# Shaping a minibinder against an RNA methyltransferase

The target was an RNA methyltransferase from an Acidimicrobiia bacterium, or possibly one domain of it.

Target sequence: MAYDETIAEAIRQLLGQRKDVAEKRLVGGGLGFMVGGNLCCGISSRGLTVRVGAEGKQAAVAMEHVGPLAFGGKETAAFVVVAPEALEDPDILAAWVGRGLKFVETL

Starting binder: SREELKKEYEEEIKKREPKDYTVDIEYRVDDDGDRYFLFTAYDEDGNEVAEKRVYDNGKNLSIAERLDDFFIMMGFDQ

Predicted complex (target, then binder):
């Protein structure tokens, strides 16, 4: 199992009233939550990937348990990863999902 | 121009070096008449593993930001 199903279900509940949400299995085993055709957040064994925007990333990576997301050695412009241990608190999970949602609603 | 924008997308794809994937870029028009670029990624076996529509009106994002989630869908996290 490449992601925590309990966290995935919590994200489903947080997004459950929206009509524009789709789930996408990610290559490598994570689960992505698309909002309006844009990736809002995703869950994998590495934690919660959240789209916060370039400005939001700058602020977020200063926080403990938050780091950048990179591809092939190149950091994404707008995404961060929240470590799994922080997600044990459901209020922290909800806050980060909310940040991702707030950002993708600007798109 | 459309051709210039496609070249910028191609340059960003090249920077990301998606070695084990082939990425196709097609210009399309949706059912409402809105124009977009369709990005499609295929694995080494030819299976489609990601796709994303990027509309002409993605004005608030850089080229790199527009494609971040496409690469995440391909599984390009460390």
């Amino acid at each position: 199992m490449a992601y925590d199903e309990t966290i995935a279900e919590a994200i489903r509940q947080l997004l459950g009233q929206r009509k524009d949400v789709a789930e996408k299995r990610l290559v490598g085993g994570g689960l992505g939550f698309m909002v309006g055709g844009n990736l809002c957040c995703g869950i994998s064994s590495r934690g919660l990937t959240v789209r916060v925007g370039a400005e939001g990333k700058q602020a977020a990576v200063a926080m403990e348990h938050v780091g950048p997301l990179a591809f092939g050695g190149k950091e994404t412009a707008a995404f961060v990863v929240v470590a799994p241990e922080a997600l044990e608190d459901p209020d922290i999970l909800a806050a980060w999902v909310g940040r991702g949602l707030k950002f993708v609603e600007t798109l | 121009s459309r051709e210039e924008l496609k070249k910028e997308y191609e340059e960003e794809i090249k920077k990301r070096e998606p070695k084990d994937y082939t990425v196709d870029i097609e210009y399309r028009v949706d059912d409402d008449g809105d124009r977009y670029f369709l990005f499609t990624a295929y694995d080494e076996d030819g299976n489609e593993v990601a796709e994303k529509r990027v509309y002409d009106n993605g004005k608030n994002l850089s080229i790199a930001e527009r494609l971040d989630d496409f690469f995440i869908m391909m599984g390009f996290d460390q």

Every structure and binding outcome here was computed, and none was measured.

## Around the binder's second helix

The first variant, Asn60Met, changed a binder loop residue that only grazed target Thr106. It was predicted to bind about as well as the starting design, which remained the parent sequence, the best design so far. The methionine found no lasting partner, suggesting that this position contributed little.

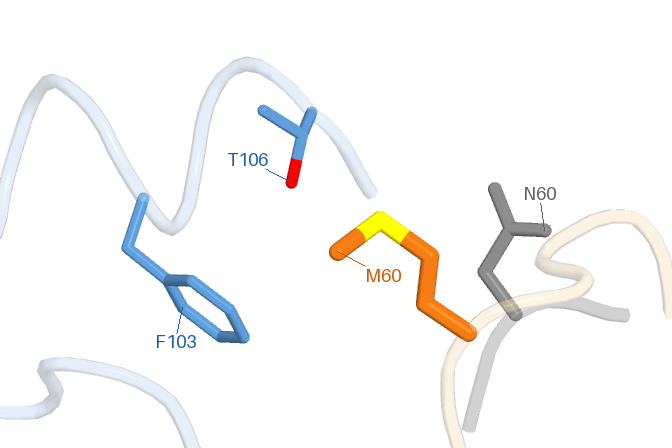
Asn60Met near target Phe103 and Thr106, with the old side chain gray, the new one orange and target residues blue. In every panel, a dashed line is a polar contact in that particular model; the description keeps to bonds found in a majority of the models.

Lys52Tyr + Phe71Tyr replaced a strand lysine, hydrogen-bonded to target Asn38 and the Gly37 backbone, and a helix phenylalanine resting on the target's own Phe71. The pair was predicted to bind worse, and the binder could not be placed reliably. Either the missing amine or the added hydroxyl at position 71 might have been responsible.

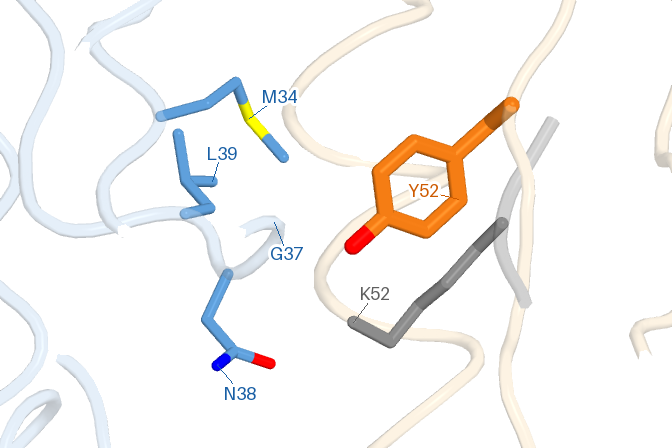
Lys52Tyr with target Met34, Gly37, Asn38 and Leu39.

Met74Trp enlarged a second-helix residue that brushed target Val27. This variant was also predicted to bind worse. No dependable arrangement emerged; perhaps the rigid indole could not fit where a flexible methionine had.

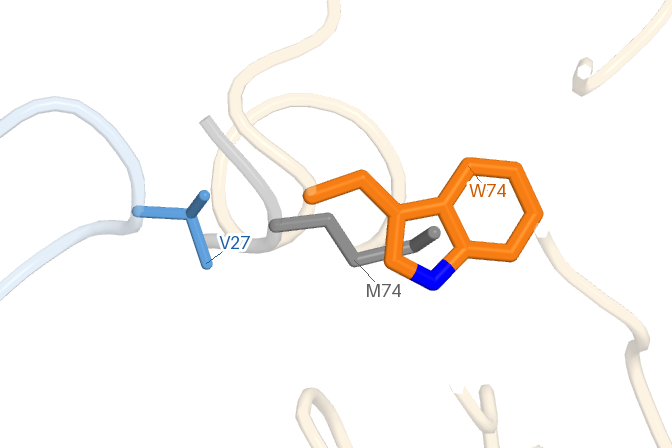
Met74Trp beside target Val27.

## The tail and the adjoining helix

In the binder's C-terminal tail, Asp77Phe replaced an aspartate that made only glancing contact with target Ser44, Arg46, Leu69 and Ala70. Predicted to bind better, it became the parent sequence. The phenylalanine lay against target Leu69, Ala70, Lys74, Glu75 and Thr76, while its backbone hydrogen-bonded to Arg46. The ring probably covered nonpolar surface, including the carbon portions of polar side chains, that a carboxylate could not use. Binder Phe76 also gained contact with target Lys74, although the Phe71 rings of binder and target parted.

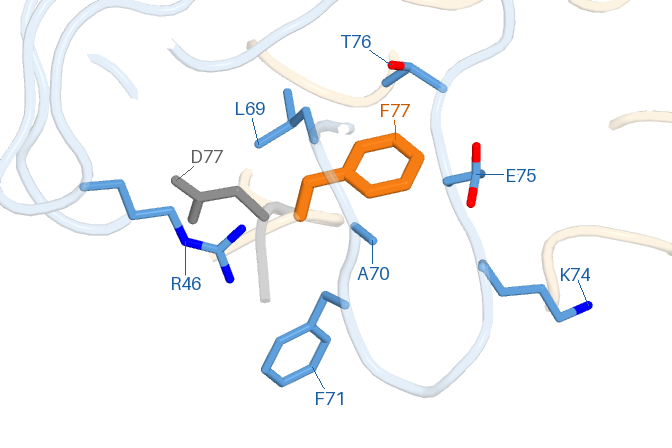
Asp77Phe among target Arg46, Leu69, Ala70, Lys74, Glu75 and Thr76.

Ile72Trp + Gln78Thr altered an isoleucine nestled against target Leu39, Leu69, Thr76 and Phe79, and a terminal glutamine touching target Gly28. The result was predicted to bind far worse. With no reliable placement to inspect, crowding of the hydrophobic patch by tryptophan was plausible, but the threonine may have contributed.

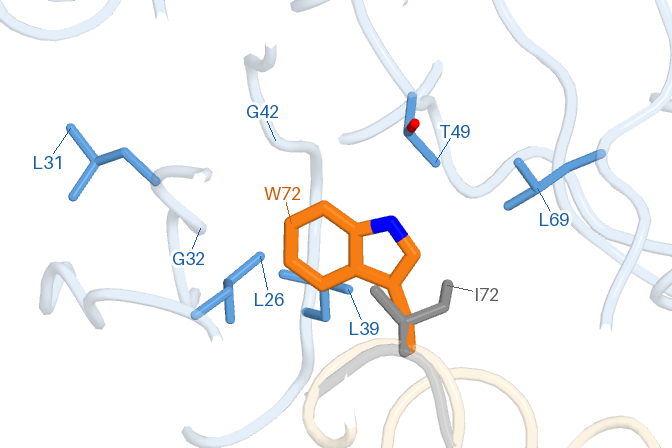
Ile72Trp with target residues including Leu26, Leu39, Thr49 and Leu69.

Ile72Leu + Met74Phe exchanged the same isoleucine for its isomer and put a ring in place of the methionine near target Val27. Again the binder was predicted to bind far worse, and its position became uncertain. The patch may have required isoleucine's particular branching, or position 74 may have tolerated rings poorly, as Met74Trp had suggested.

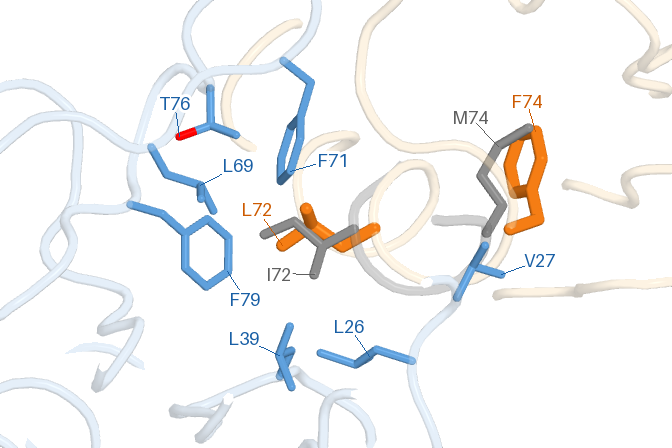
Ile72Leu + Met74Phe near target Val27, Leu39, Leu69 and Phe79.

Met73Glu + Phe77Asp restored the tail aspartate, removing the ring from target Leu69 and its neighbors, and replaced a methionine that leaned on target Met34 and shared a backbone hydrogen bond with Val27. This combination was predicted to bind far worse and yielded no convincing complex. Both mutations put charge where nonpolar side chains had been. Since the starting design had docked with Asp77, the glutamate probably added to the damage.

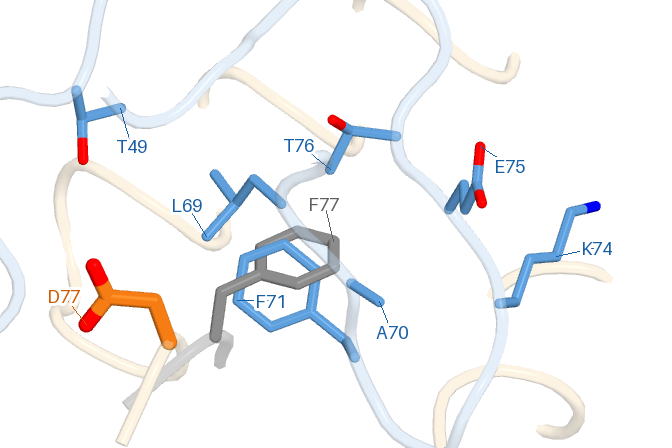
Phe77Asp near target Leu69, Ala70, Lys74, Glu75 and Thr76.

Asp68Glu + Gly75Phe lengthened an aspartate that touched target Thr76, Ala77 and Phe79 and hydrogen-bonded to the Ala77 and Ala78 backbone. It also added a ring to a glycine skimming target Val27. The variant was predicted to bind worse. Glu68 kept the aspartate's contacts and Phe75 reached target Phe71, but the binder shifted, separating its Ile72 from target Leu39 and its Asp69 from target Phe79. The new contacts apparently did not repay that displacement.

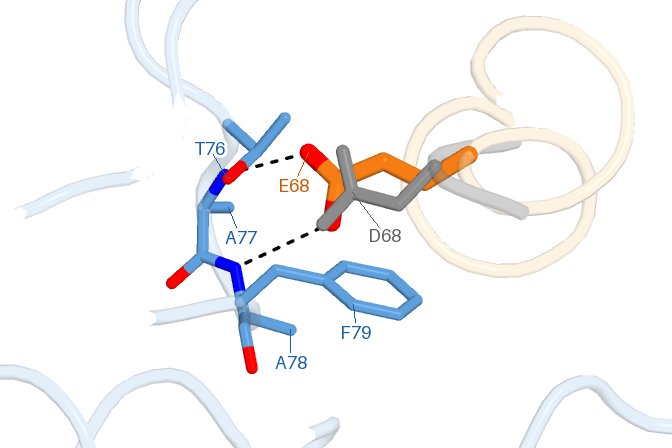
Asp68Glu beside target Thr76, Ala77, Ala78 and Phe79.

## The polar surfaces of the helices

Glu10Lys reversed a charge in the binder's first helix, at a position without persistent target contact. The reversal was predicted to bind worse than the parent sequence. Lys10 found no partner either, yet binder Ile72, Phe76 and Phe77 lost touch with target Thr76, Lys74 and Ala70, respectively. The contacts did not explain this action at a distance.

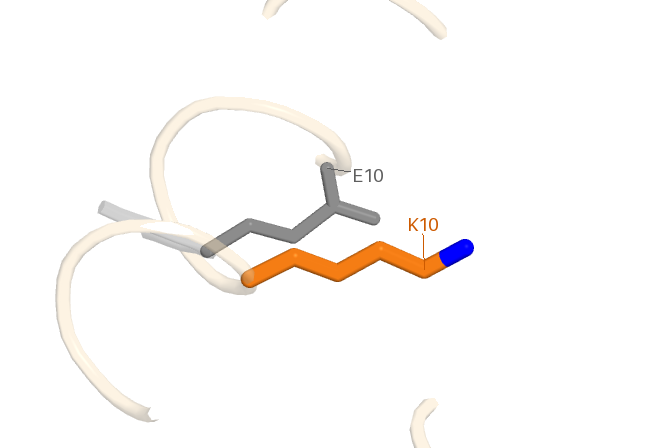
Glu10Lys, with no target residue close enough to draw.

Asp69Thr changed a second-helix aspartate that formed a salt bridge with target Arg51, hydrogen-bonded to the Leu39 backbone and lay against Leu39 and Phe79. With threonine there, the design was predicted to bind far worse and could not be docked with confidence. A short, neutral side chain presumably could not replace a carboxylate serving both a positive charge and a backbone amide.

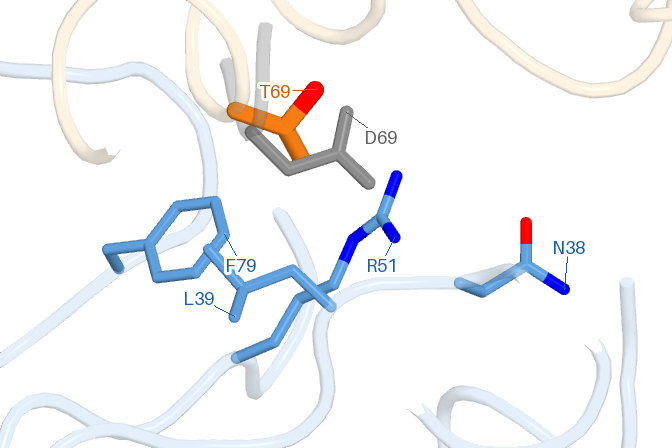
Asp69Thr with target Asn38, Leu39, Arg51 and Phe79.

Earlier in that helix, Ala64Arg replaced an alanine that scarcely reached target Ala77. The variant was predicted to bind better, and Arg64 joined Phe77 in the parent sequence. The arginine rested against target Ala77 and hydrogen-bonded to the backbone of Glu75 and Thr76. Its length probably brought hydrogen-bond donors to exposed carbonyls, outweighing any repulsion from nearby target Lys57.

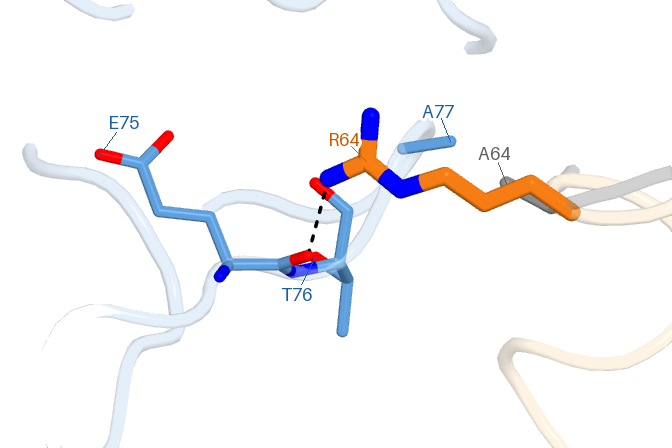
Ala64Arg alongside target Glu75, Thr76 and Ala77.

Asp69Glu added a methylene to the aspartate linking target Arg51 and the Leu39 backbone. Despite keeping the charge, it was predicted to bind far worse, with no trustworthy binding geometry. Together with Asp69Thr, this implied that the site needed both a carboxylate and aspartate's short reach.

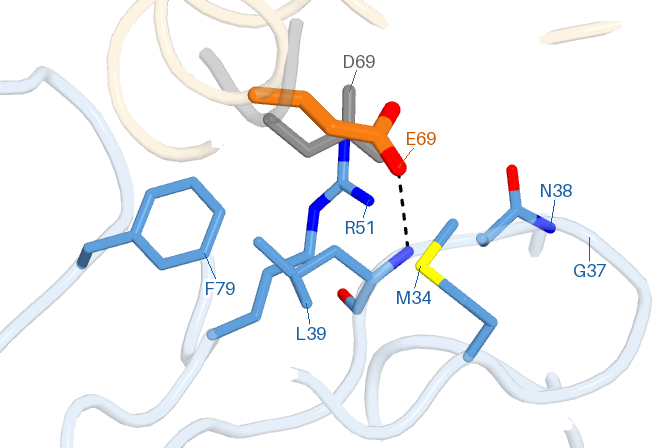
Asp69Glu near target Asn38, Leu39, Arg51 and Phe79.

## Outlying positions and the helix face

Pro18Leu + Glu44Lys changed two binder loop residues, neither in sustained contact with the target. Together they were predicted to bind better, and both entered the parent sequence. Neither new residue engaged the target. Binder Asp69 settled against target Arg51, while binder Arg16 and Glu17 lost polar links to target Lys74, and binder Lys52 lost its bond to target Gly37. These changes offered no clear explanation, and neither mutation could be credited alone.

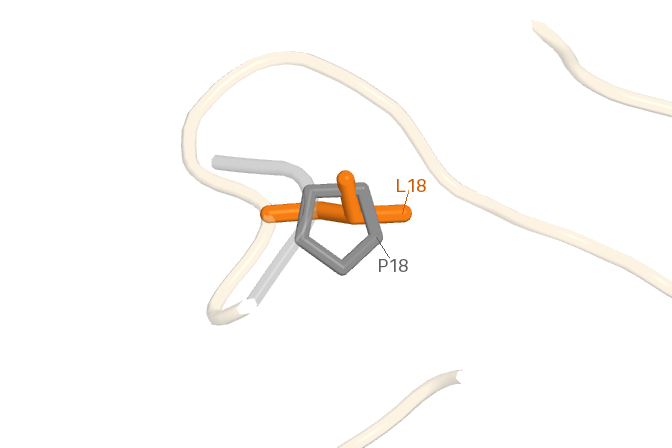
Pro18Leu, with no target residue within drawing range.

Arg2His + Asp68Glu paired a first-helix position lacking regular target contact with the aspartate bonded to the backbone of target Ala77 and Ala78. This design was predicted to bind worse. Glutamate again preserved the local contacts, but binder Arg64 and Ile72 lost their hold on target Thr76, although hydrogen bonds formed elsewhere. The longer side chain may have unsettled its neighbors in both Glu68 variants, though it was never tested alone.

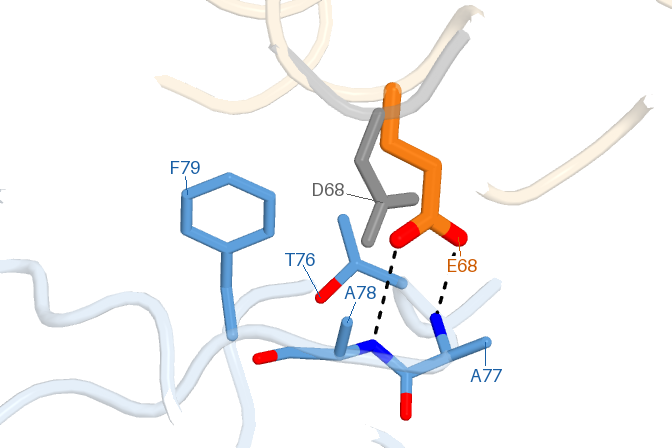
Asp68Glu against the target segment from Thr76 to Phe79.

## The hydrophobic contacts

Gly75Val + Phe77Leu altered the tail glycine near target Val27 and the ring lying against target Leu69, Ala70 and Lys74 through Thr76. The variant was predicted to bind far worse, and its placement was doubtful. Leucine may have covered less surface than the ring, or branched valine may have restricted a bend that glycine allowed.

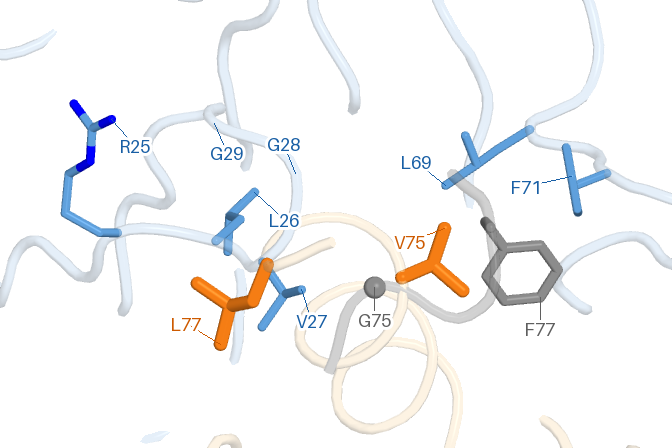
Gly75Val + Phe77Leu laid onto the parent's pose, near target Val27, Gly28, Leu69 and Phe71.

Ile72Trp + Met74Leu revisited the isoleucine seated on target Leu39, Leu69, Thr76 and Phe79, along with the methionine bordering target Val27. Like the earlier Ile72 variants, it was predicted to bind far worse and lacked a credible docked structure. The pattern suggested a close fit around isoleucine, although each of these variants carried another mutation.

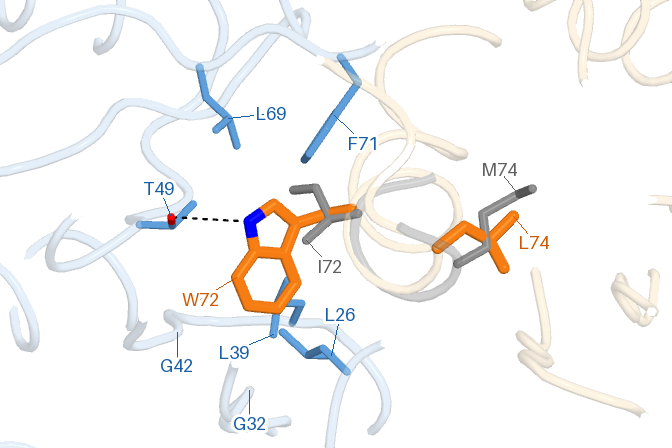
Ile72Trp + Met74Leu near target Leu26, Leu39, Leu69 and Phe71.

## Hydrogen bonds from strand and helix

Lys52Arg replaced the binder lysine that still hydrogen-bonded to target Asn38. Conservative as the mutation looked, the variant was predicted to bind far worse, with no well-defined complex. Positive charge evidently was not enough, and the broad guanidinium group may have fitted poorly where a compact amine had served.

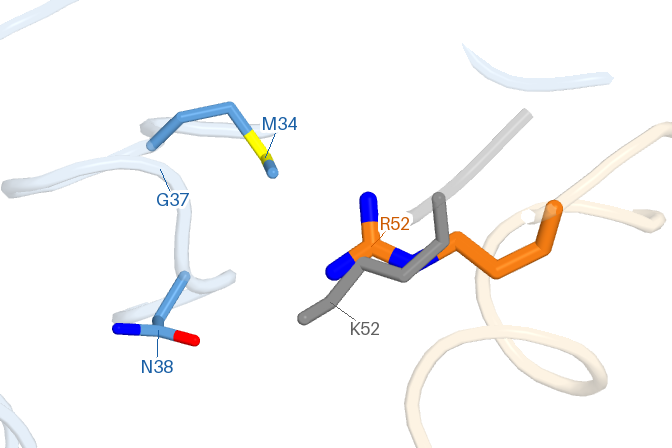
Lys52Arg with target Met34, Gly37 and Asn38.

Asp68Leu + Gly75Ser removed the carboxylate holding the backbone of target Ala77 and Ala78, and gave a side chain to the glycine beside target Val27. The pair was predicted to bind far worse, leaving the binder's orientation unresolved. Leucine's side chain cannot accept hydrogen bonds, a likely cause, though losing glycine's flexibility may also have mattered.

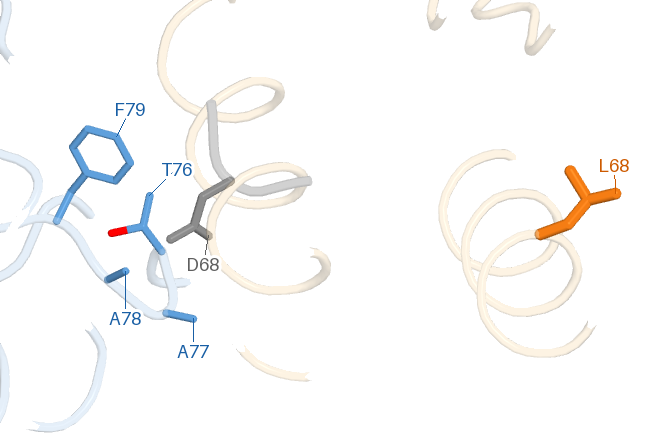
Asp68Leu laid onto the parent's pose, beside target Thr76, Ala77, Ala78 and Phe79.

Lys52Glu reversed the charge of the lysine bonded to target Asn38. The glutamate variant was predicted to bind far worse. It formed a salt bridge with target Lys24 instead, and the binder moved, breaking the bond from its Arg64 to target Thr76 and the contact of its Glu65 with target Ala77. The new ion pair seemed to come at the cost of a better overall fit.

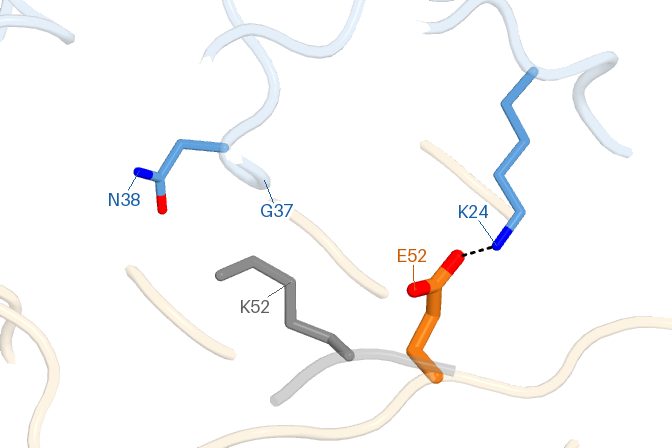
Lys52Glu with target Lys24, Gly37 and Asn38.

## The interface as a whole

The best design carried Pro18Leu + Glu44Lys + Ala64Arg + Asp77Phe. It was predicted to bind far better than the starting binder, through a confidently modelled interface.

Final binder: SREELKKEYEEEIKKRELKDYTVDIEYRVDDDGDRYFLFTAYDKDGNEVAEKRVYDNGKNLSIRERLDDFFIMMGFFQ

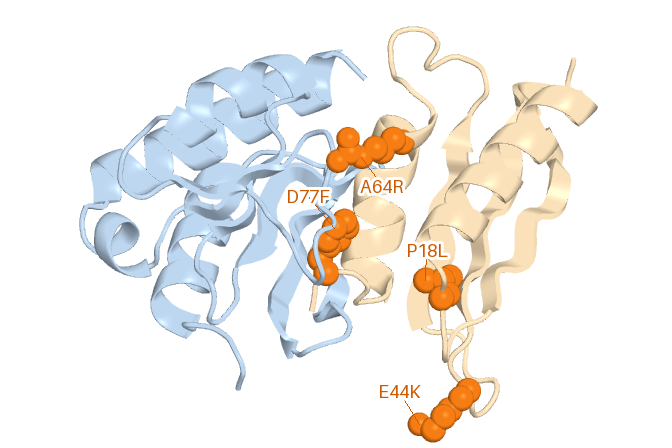
The final complex, with the target pale blue, the binder pale orange and side chains that differ from the start as orange spheres.

The predictions favored a binder whose second helix combined short acids with closely fitted nonpolar side chains. Binder Asp68 held the backbone of target Ala77 and Ala78, and binder Asp69 engaged target Arg51 and the Leu39 backbone. Beside them, Ile72 covered the target's Leu39, Leu69 and Phe79 patch, and Met73 met target Met34. Around this core, the favored binder residues were a lysine at 52 for target Asn38, a long hydrogen-bond donor at 64 for the backbone of target Glu75 and Thr76, and an aromatic ring at 77 against the target loop from Leu69 to Thr76. Binder Leu18 and Lys44 helped as a pair, for unclear reasons.

The predictions argued against replacing binder Lys52 or Asp69, even with the same charge, and against tryptophan at 74. With less certainty, because those mutations came in pairs, they also favored leaving binder Asp68, Ile72, Met73 and Gly75 alone and avoiding extra bulk or charge among the hydrophobic contacts.